Scientist: Arsenate reductase from Rhodobacterales presents a site rich in lysine and arginine, with exposed loop backbone and little hydrophobic surface. A binder has to compete with water for those polar groups.

The target is: MKIFGLKNCDKCRAAKKALSAESIFDIKKNPIPTSILKEAYEKFGTALLNRNSTTWRALNLSERDQDQLSLMKKYPTLIKRPLIKTDDGRLFSGWNDRLKETIFS

The starting 68-residue minibinder is: GFTFTIKMRRVGNKYFFEVILESGIVVDIVFTRNDDGSYDWEAKNMDKVPLKAQDEVIDALLEIIKNQ

This is the structural model for those sequences.
């Protein structure tokens, strides 16, 4: 079970506790693996991009027109968090209590 | 748990906390509420606090914020 996000994020903390994960992969301290980000983008599309973040709102129009994968690599806080990859390879974006039941079913 | 004194101030989507532990350690924490209702935070001097107490501080502050 891998949780990609931020240690100082309430949803990421909630996911870590509910899934009994050992740690959170801190995407500000270490770049998320490109293969995982590409896989997530293929699955979730533009829904992976956190347009509700202060990071997004601070971008000018020229910056927002950049390739979305490139933007998420440059600004990890634009990646919707947590991003969860199960041991069997399934991907999930975000966190809620219903997701716990789906993951363990 | 741990005993600590809390001062809080809110400005817009930010919650500013000063947390004073029994040890005398002072931690400054700023929570930012995102548009989706989630919270992120930055802390000064939290590394001086024992790990178990760090979790209790964050849990207590989130409870205060979410009961506002």
């Amino acid at each position: 079970m891998k949780i990609f996000g931020l240690k100082n994020c309430d949803k990421c903390r909630a996911a870590k506790k509910a899934l009994s994960a050992e740690s959170i992969f801190d995407i500000k301290k270490n770049p998320i693996p490109t293969s995982i980000l590409k896989e997530a983008y293929e699955k979730f599309g533009t829904a992976l991009l956190n347009r509700n973040s202060t990071t997004w709102r601070a971008l000018n129009l020229s910056e927002r027109d950049q390739d979305q994968l490139s933007l998420m690599k440059k600004y990890p806080t634009l990646i919707k968090r947590p991003l969860i990859k199960t041991d069997d390879g399934r991907l999930f974006s975000g966190w809620n209590d219903r997701l716990k039941e789906t993951i363990f079913s | 748990g741990f005993t600590f004194t809390i001062k809080m101030r809110r400005v817009g989507n930010k919650y500013f906390f000063e947390v004073i532990l029994e040890s005398g350690i002072v931690v400054d924490i700023v929570f930012t509420r995102n548009d989706d209702g989630s919270y992120d935070w930055e802390a000064k001097n939290m590394d001086k606090v024992p790990l178990k107490a760090q979790d209790e501080v964050i849990d207590a502050l989130l409870e205060i914020i979410k009961n506002q």

How do they meet?

Colleague: Every structure and outcome here is computed, with no measurements behind it. The binder's fourth strand makes backbone hydrogen bonds with target N8 and D10, while its second helix sets two aspartates against target R13 and K17.

Scientist: Binder Y39, on that strand, packs against target D10 and bonds to its backbone, while A43 has no steady contact. Would the Y39→I/A43→E variant bind more weakly than the start, or more strongly?

Colleague: More strongly, the prediction says, so it becomes the parent for further swaps. I39 keeps the same contacts, and E43 adds a hydrogen bond to target N8. That bond or isoleucine's preference for strands could be helping.

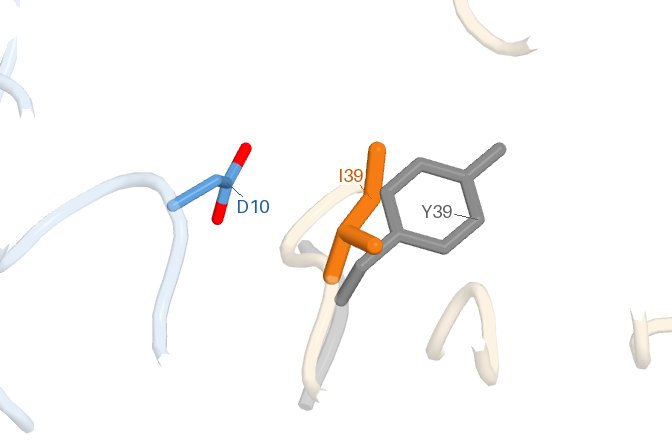
Y39→I beside target D10, with the old side chain gray, the new one orange and target residues blue. These views use one predicted model apiece and draw its polar contacts as dashes; some don't hold up in repeat predictions, and the text doesn't count them.

Scientist: Binder K7 has no steady contact, and D40, on the fourth strand, forms a salt bridge with target R81. Does binding rise after K7→R/D40→L?

Colleague: Yes, predicted binding rises, and both swaps carry forward. R7 still finds no partner, while L40 trades the bridge for packing against target L6 and C9. Covering that small nonpolar patch plausibly outweighs the charge pair, though the swap isn't isolated.

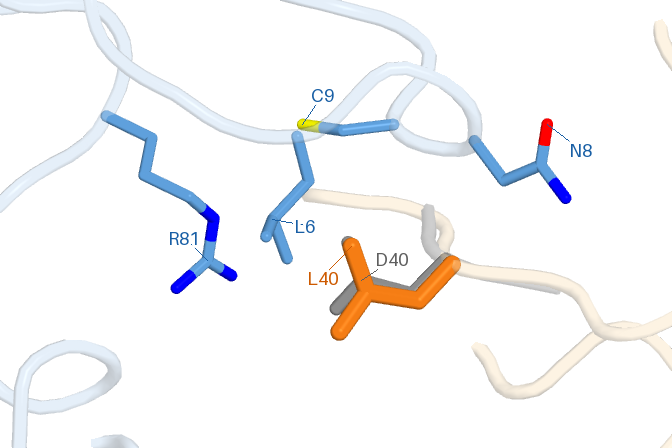
D40→L with target L6, N8, C9 and R81.

Scientist: Binder E43 bonds to target N8, and D55, on the second helix, holds target R13 by a salt bridge and a backbone hydrogen bond. Is binding better or worse after E43→D/D55→Y?

Colleague: Worse, in the model, so the parent stays. D43 still reaches N8. Y55 keeps the backbone bond and lies against R13, but cannot pair with its charge, which may explain the loss.

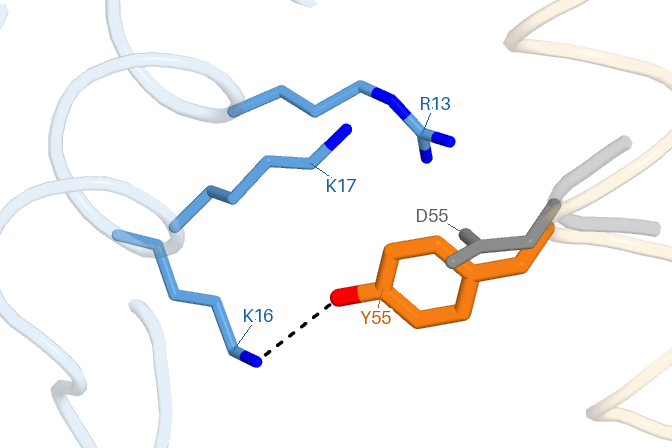
D55→Y with target R13, K16 and K17.

Scientist: Binder L40 covers target L6 and C9, and the helix residue D59 bridges target R13 and K17. How would L40→M/D59→E fare against the parent?

Colleague: It is expected to fare worse. M40 touches C9 and R81, and E59 bridges only R13. Both side chains are longer and more flexible, so either may fit less neatly.

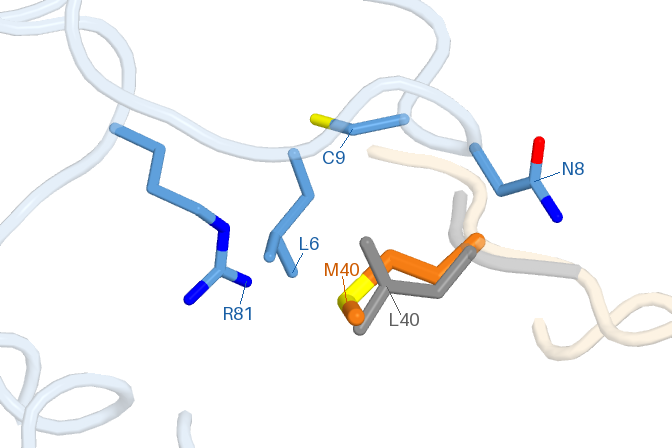
L40→M with target L6, N8, C9 and R81.

Scientist: Binder N34, on the third strand, and E42, in a loop, make no lasting contact. Does N34→Q/E42→D make a better binder?

Colleague: Yes, by prediction, and this is the new parent. Neither new residue engages the target. Elsewhere, binder S38 gains a hydrogen bond to target R81, and E43 rests against target N8, near the like charge of target D26. Binder W41 and E43 each lose a hydrogen bond to N8, and D36 leaves target N52. These mixed shifts don't clearly explain the gain.

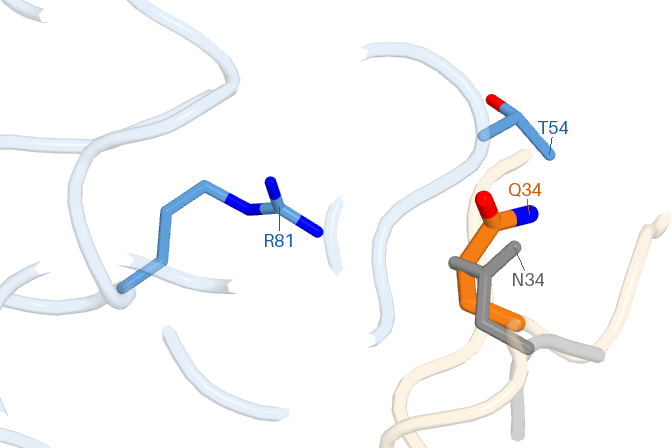
N34→Q with target T54 and R81.

Scientist: Binder R10 and F16, on the first two strands, have no steady target partners. Which way does binding move with R10→P/F16→H?

Colleague: No real change is predicted, and the parent stays. P10 and H16 also sit outside the interface, which probably explains the tolerance.

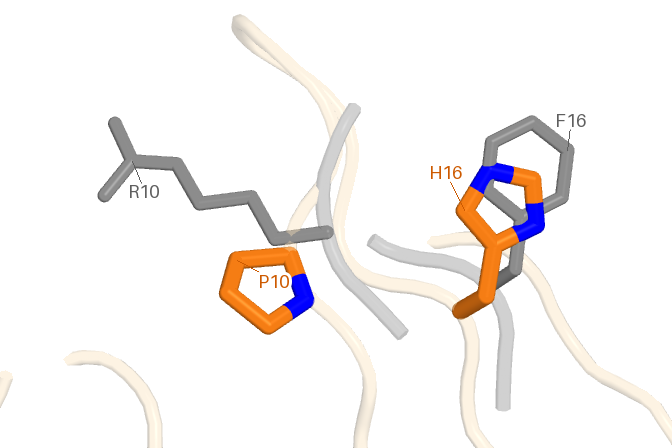
R10→P/F16→H, with no target residue near enough to draw.

Scientist: Binder D36, in a loop, hydrogen-bonds to target N50, and L40 covers target L6 and C9. Would D36→N/L40→N bind more weakly or more strongly?

Colleague: Far more weakly, the model suggests. N36 only grazes target N52. N40 bonds to target R81 and the N8 backbone, while binder S38 switches from R81 to target D10. The new hydrogen bonds probably repay little of the lost packing, since water already satisfies such groups.

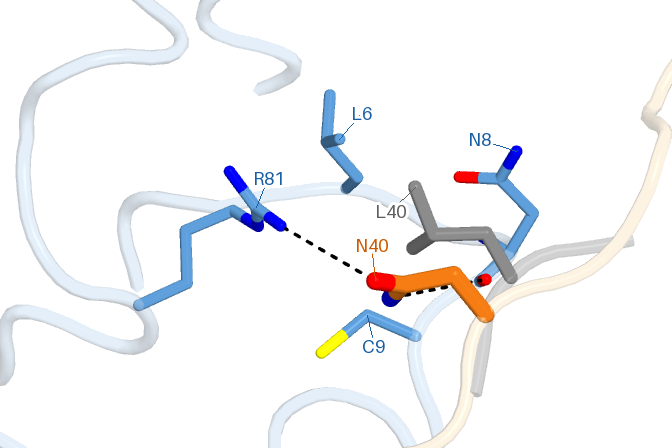
L40→N with target L6, N8, C9 and R81.

Scientist: Binder L21, on the second strand, and L61, on the second helix, lack steady target contacts. Does binding rise after L21→P/L61→A?

Colleague: No, computed binding stays flat, and neither swap is kept. The new residues don't engage the target either. Proline often disrupts strands, but no cost to binding shows here.

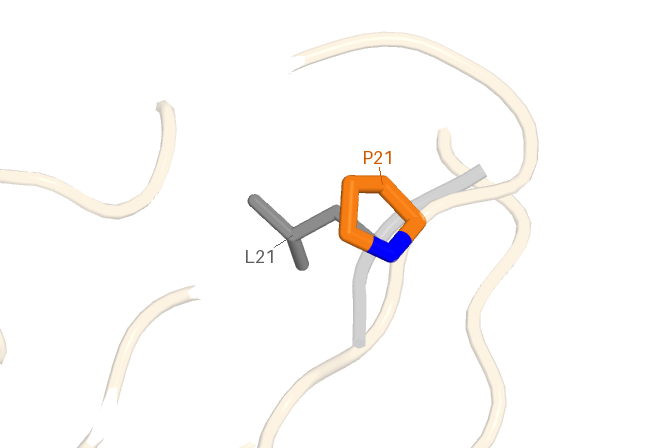
L21→P, with no target residue close enough to show.

Scientist: Binder W41 pairs with the backbone of target N8 and packs against N8, C9, D10 and R13. Binder D55 bridges that same arginine. Better or worse after W41→S/D55→Y?

Colleague: Far worse, by prediction. No reliable bound arrangement emerges, so there are no new contacts to describe. Losing the broad indole ring is a likely cause, though the loss of charge at 55 may contribute.

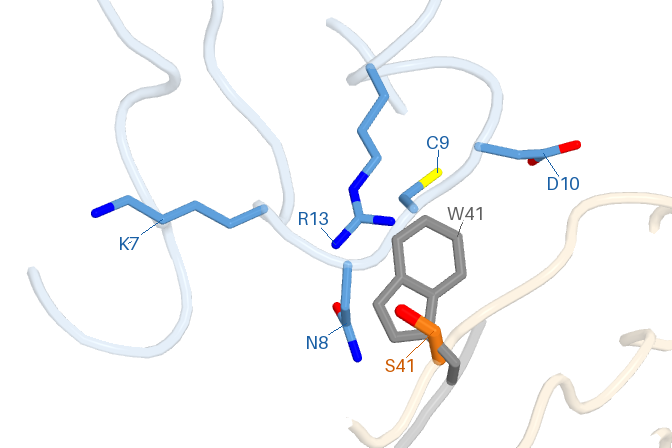
W41→S with target K7, N8, C9, D10 and R13.

Scientist: Binder S38, on the fourth strand, bonds to target R81, and D55 pairs with target R13. How would S38→H/D55→W fare?

Colleague: Far worse than the parent, as modelled. H38 contacts target C9 and K11 and bonds to the R81 backbone. W55 lies against R13 without a salt bridge, and binder E43 loses one with target K29. Those losses may outweigh the gains, which include a bridge from binder D36 to R81.

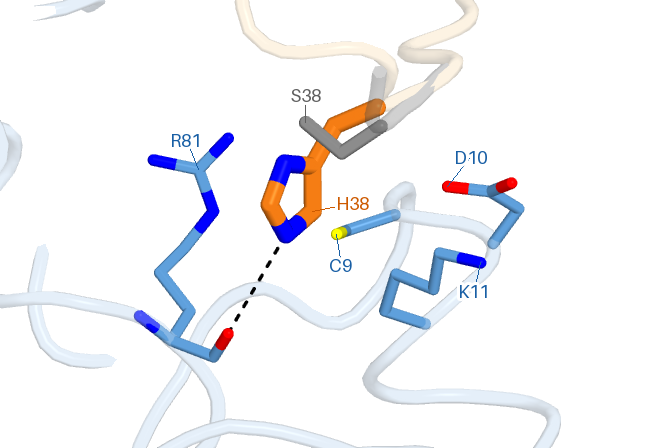
S38→H with target C9, D10, K11 and R81.

Scientist: Binder I39 packs and bonds with target D10, and D59 bridges target R13 and K17. Does I39→S/D59→E make a better binder?

Colleague: No, a worse one is predicted. Both positions keep their contacts, but binder S38 loses target R81 and L40 loses target L6. Serine may support the strand less well, or the longer glutamate may shift the fit.

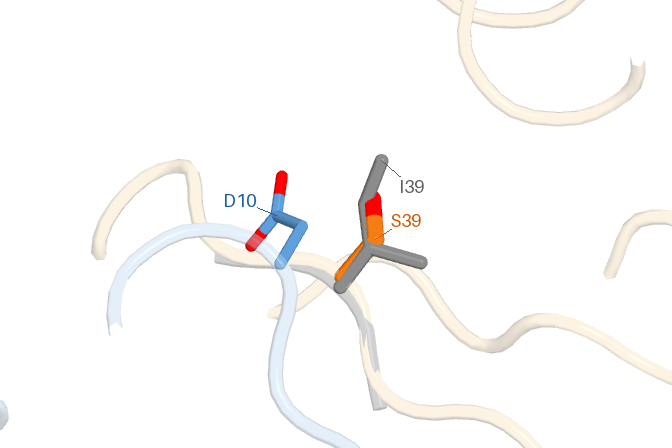
I39→S beside target D10.

Scientist: Binder S38 bonds to target R81, and L40 touches target L6 and C9. Which way does binding go with S38→A/L40→I?

Colleague: Downward, in the prediction. A38 loses the bond and merely brushes target C9, D10 and K11, although binder Q34 picks up R81. I40 reaches only C9, and binder E43 loses target K29. Either the missing hydroxyl or the altered branching at 40 could be responsible.

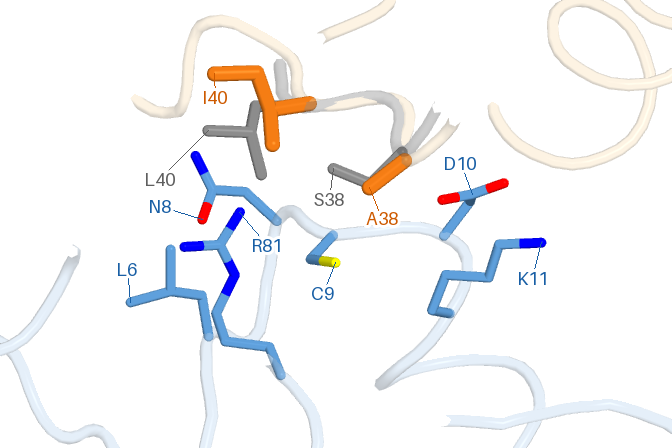
S38→A/L40→I with target L6, N8, C9, D10, K11 and R81.

Scientist: Binder I39 sits against target D10, and L40 against target L6 and C9. Would I39→Y/L40→I be weaker or stronger?

Colleague: Weaker is the expectation. Y39 keeps the D10 contacts, while I40 again reaches only C9. Binder D36 and S38 lose their bonds to target N50 and R81. Isoleucine at 40 is common to this variant and the previous one, which casts suspicion on its shape.

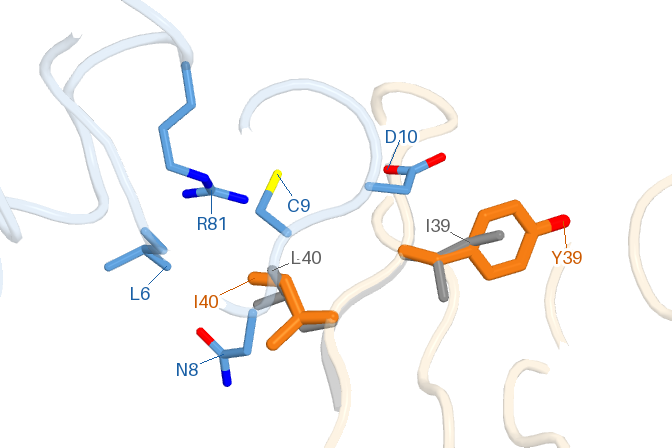
I39→Y/L40→I with target L6, N8, C9, D10 and R81.

Scientist: From those same parent contacts, does binding rise after I39→L/L40→V?

Colleague: No, modelled binding falls. L39 holds target D10, V40 touches only target C9, and the same two hydrogen bonds disappear. Valine and isoleucine both branch next to the backbone, and may fill this spot less well than leucine.

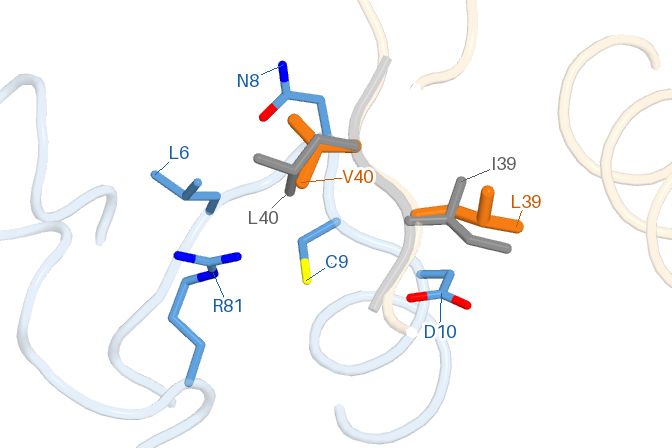
I39→L/L40→V with target L6, N8, C9, D10 and R81.

Scientist: Binder Q34 has no steady partner, while D59 bridges target R13 and K17. Better or worse after Q34→E/D59→S?

Colleague: Neither, as predicted binding is similar, so the parent stays. E34 skims target T54 and R81, S59 hydrogen-bonds to R13, and binder L40 slips off target L6. The bridges from 59 seem dispensable, unless the new charge at 34 compensates.

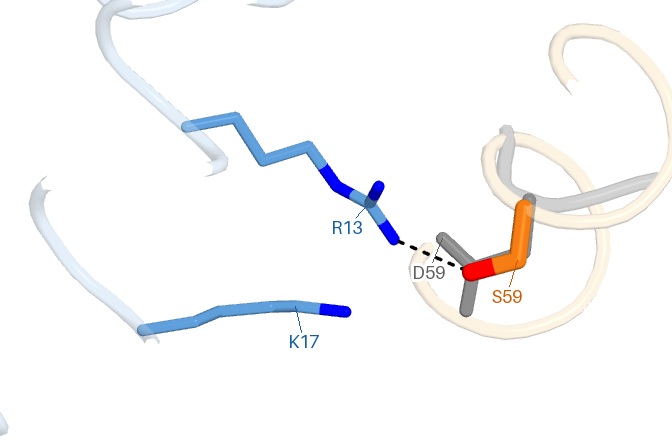
D59→S with target R13 and K17.

Scientist: Binder E18, on the second strand, has no lasting contact, and I39 meets target D10. How would E18→R/I39→Y fare?

Colleague: On par with the parent in the model, and it isn't adopted. R18 finds no partner and Y39 keeps the D10 contacts. Binder D36, S38 and L40 lose target N50, R81 and L6 respectively, so those losses alone can't explain the earlier declines. Tyrosine looks acceptable at 39, which points again to L40→I as the liability in their pairing.

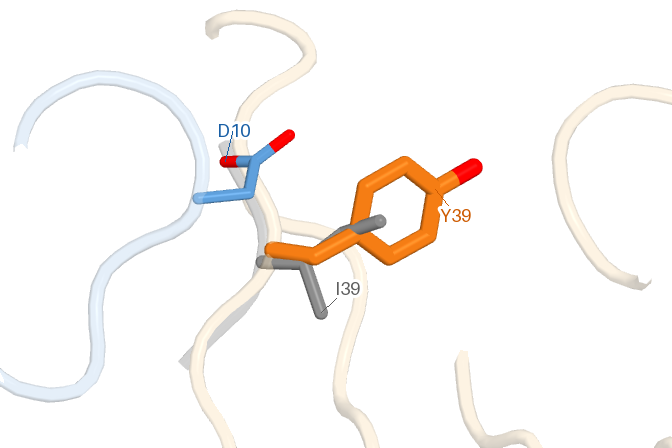
I39→Y beside target D10.

Scientist: Binder L40 covers target L6 and C9, and L62, on the second helix, leans on target D10. Does L40→P/L62→M make a better binder?

Colleague: No, a far worse one by prediction, with no trustworthy placement on the target. Proline lacks an amide hydrogen and constrains the backbone, so it probably distorts the strand between the two residues that pair with the target. A contribution from M62 can't be excluded.

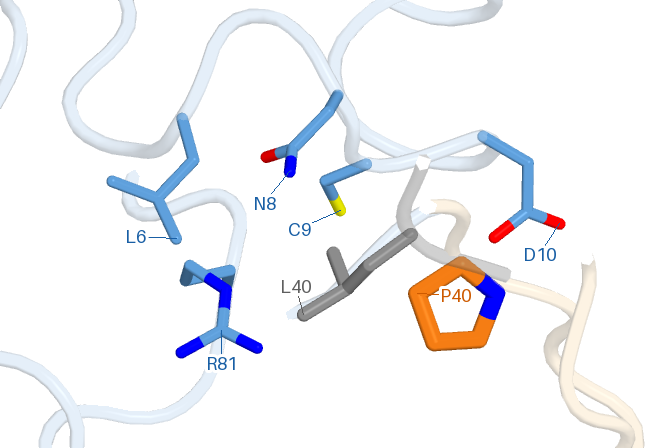
L40→P with target L6, N8, C9, D10 and R81.

Scientist: Which design comes out best overall?

Colleague: The one carrying K7→R/N34→Q/Y39→I/D40→L/E42→D/A43→E. It is predicted to bind far better than the start, with a confidently modelled interface.

Its sequence is: GFTFTIRMRRVGNKYFFEVILESGIVVDIVFTRQDDGSILWDEKNMDKVPLKAQDEVIDALLEIIKNQ

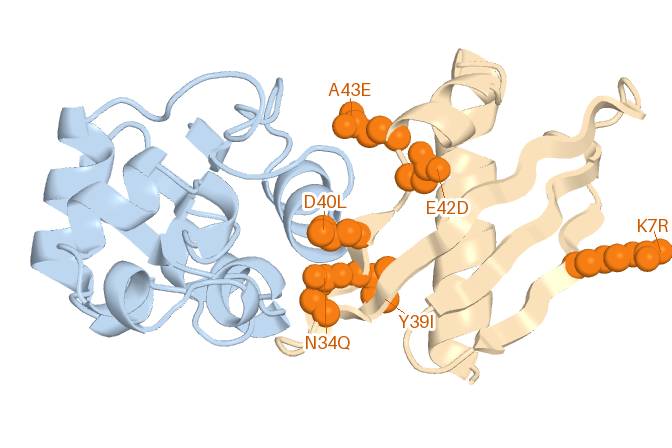
The final complex, with the target pale blue, the binder pale orange and side chains that differ from the start as orange spheres.

Scientist: So what does this target want from a binder?

Colleague: The predictions favor a strand whose positions 39 and 41 pair with the backbone of target D10 and N8. Isoleucine or tyrosine serves at 39, leucine at 40 covers target L6 and C9, and tryptophan at 41 spreads from target N8 to R13.

Around that core, they favor acidic side chains facing the target's positive charges: D55 against R13, D35 against R57 and E43 against K29, though none is tested alone. Serine suits binder position 38, and 59 appears to accept aspartate or serine. Swaps away from the interface are often neutral.

With the caution that every swap comes paired, the predictions argue against proline, asparagine, methionine or beta-branched residues at 40, serine at 39 or 41, an aromatic ring at 55 and glutamate at 59.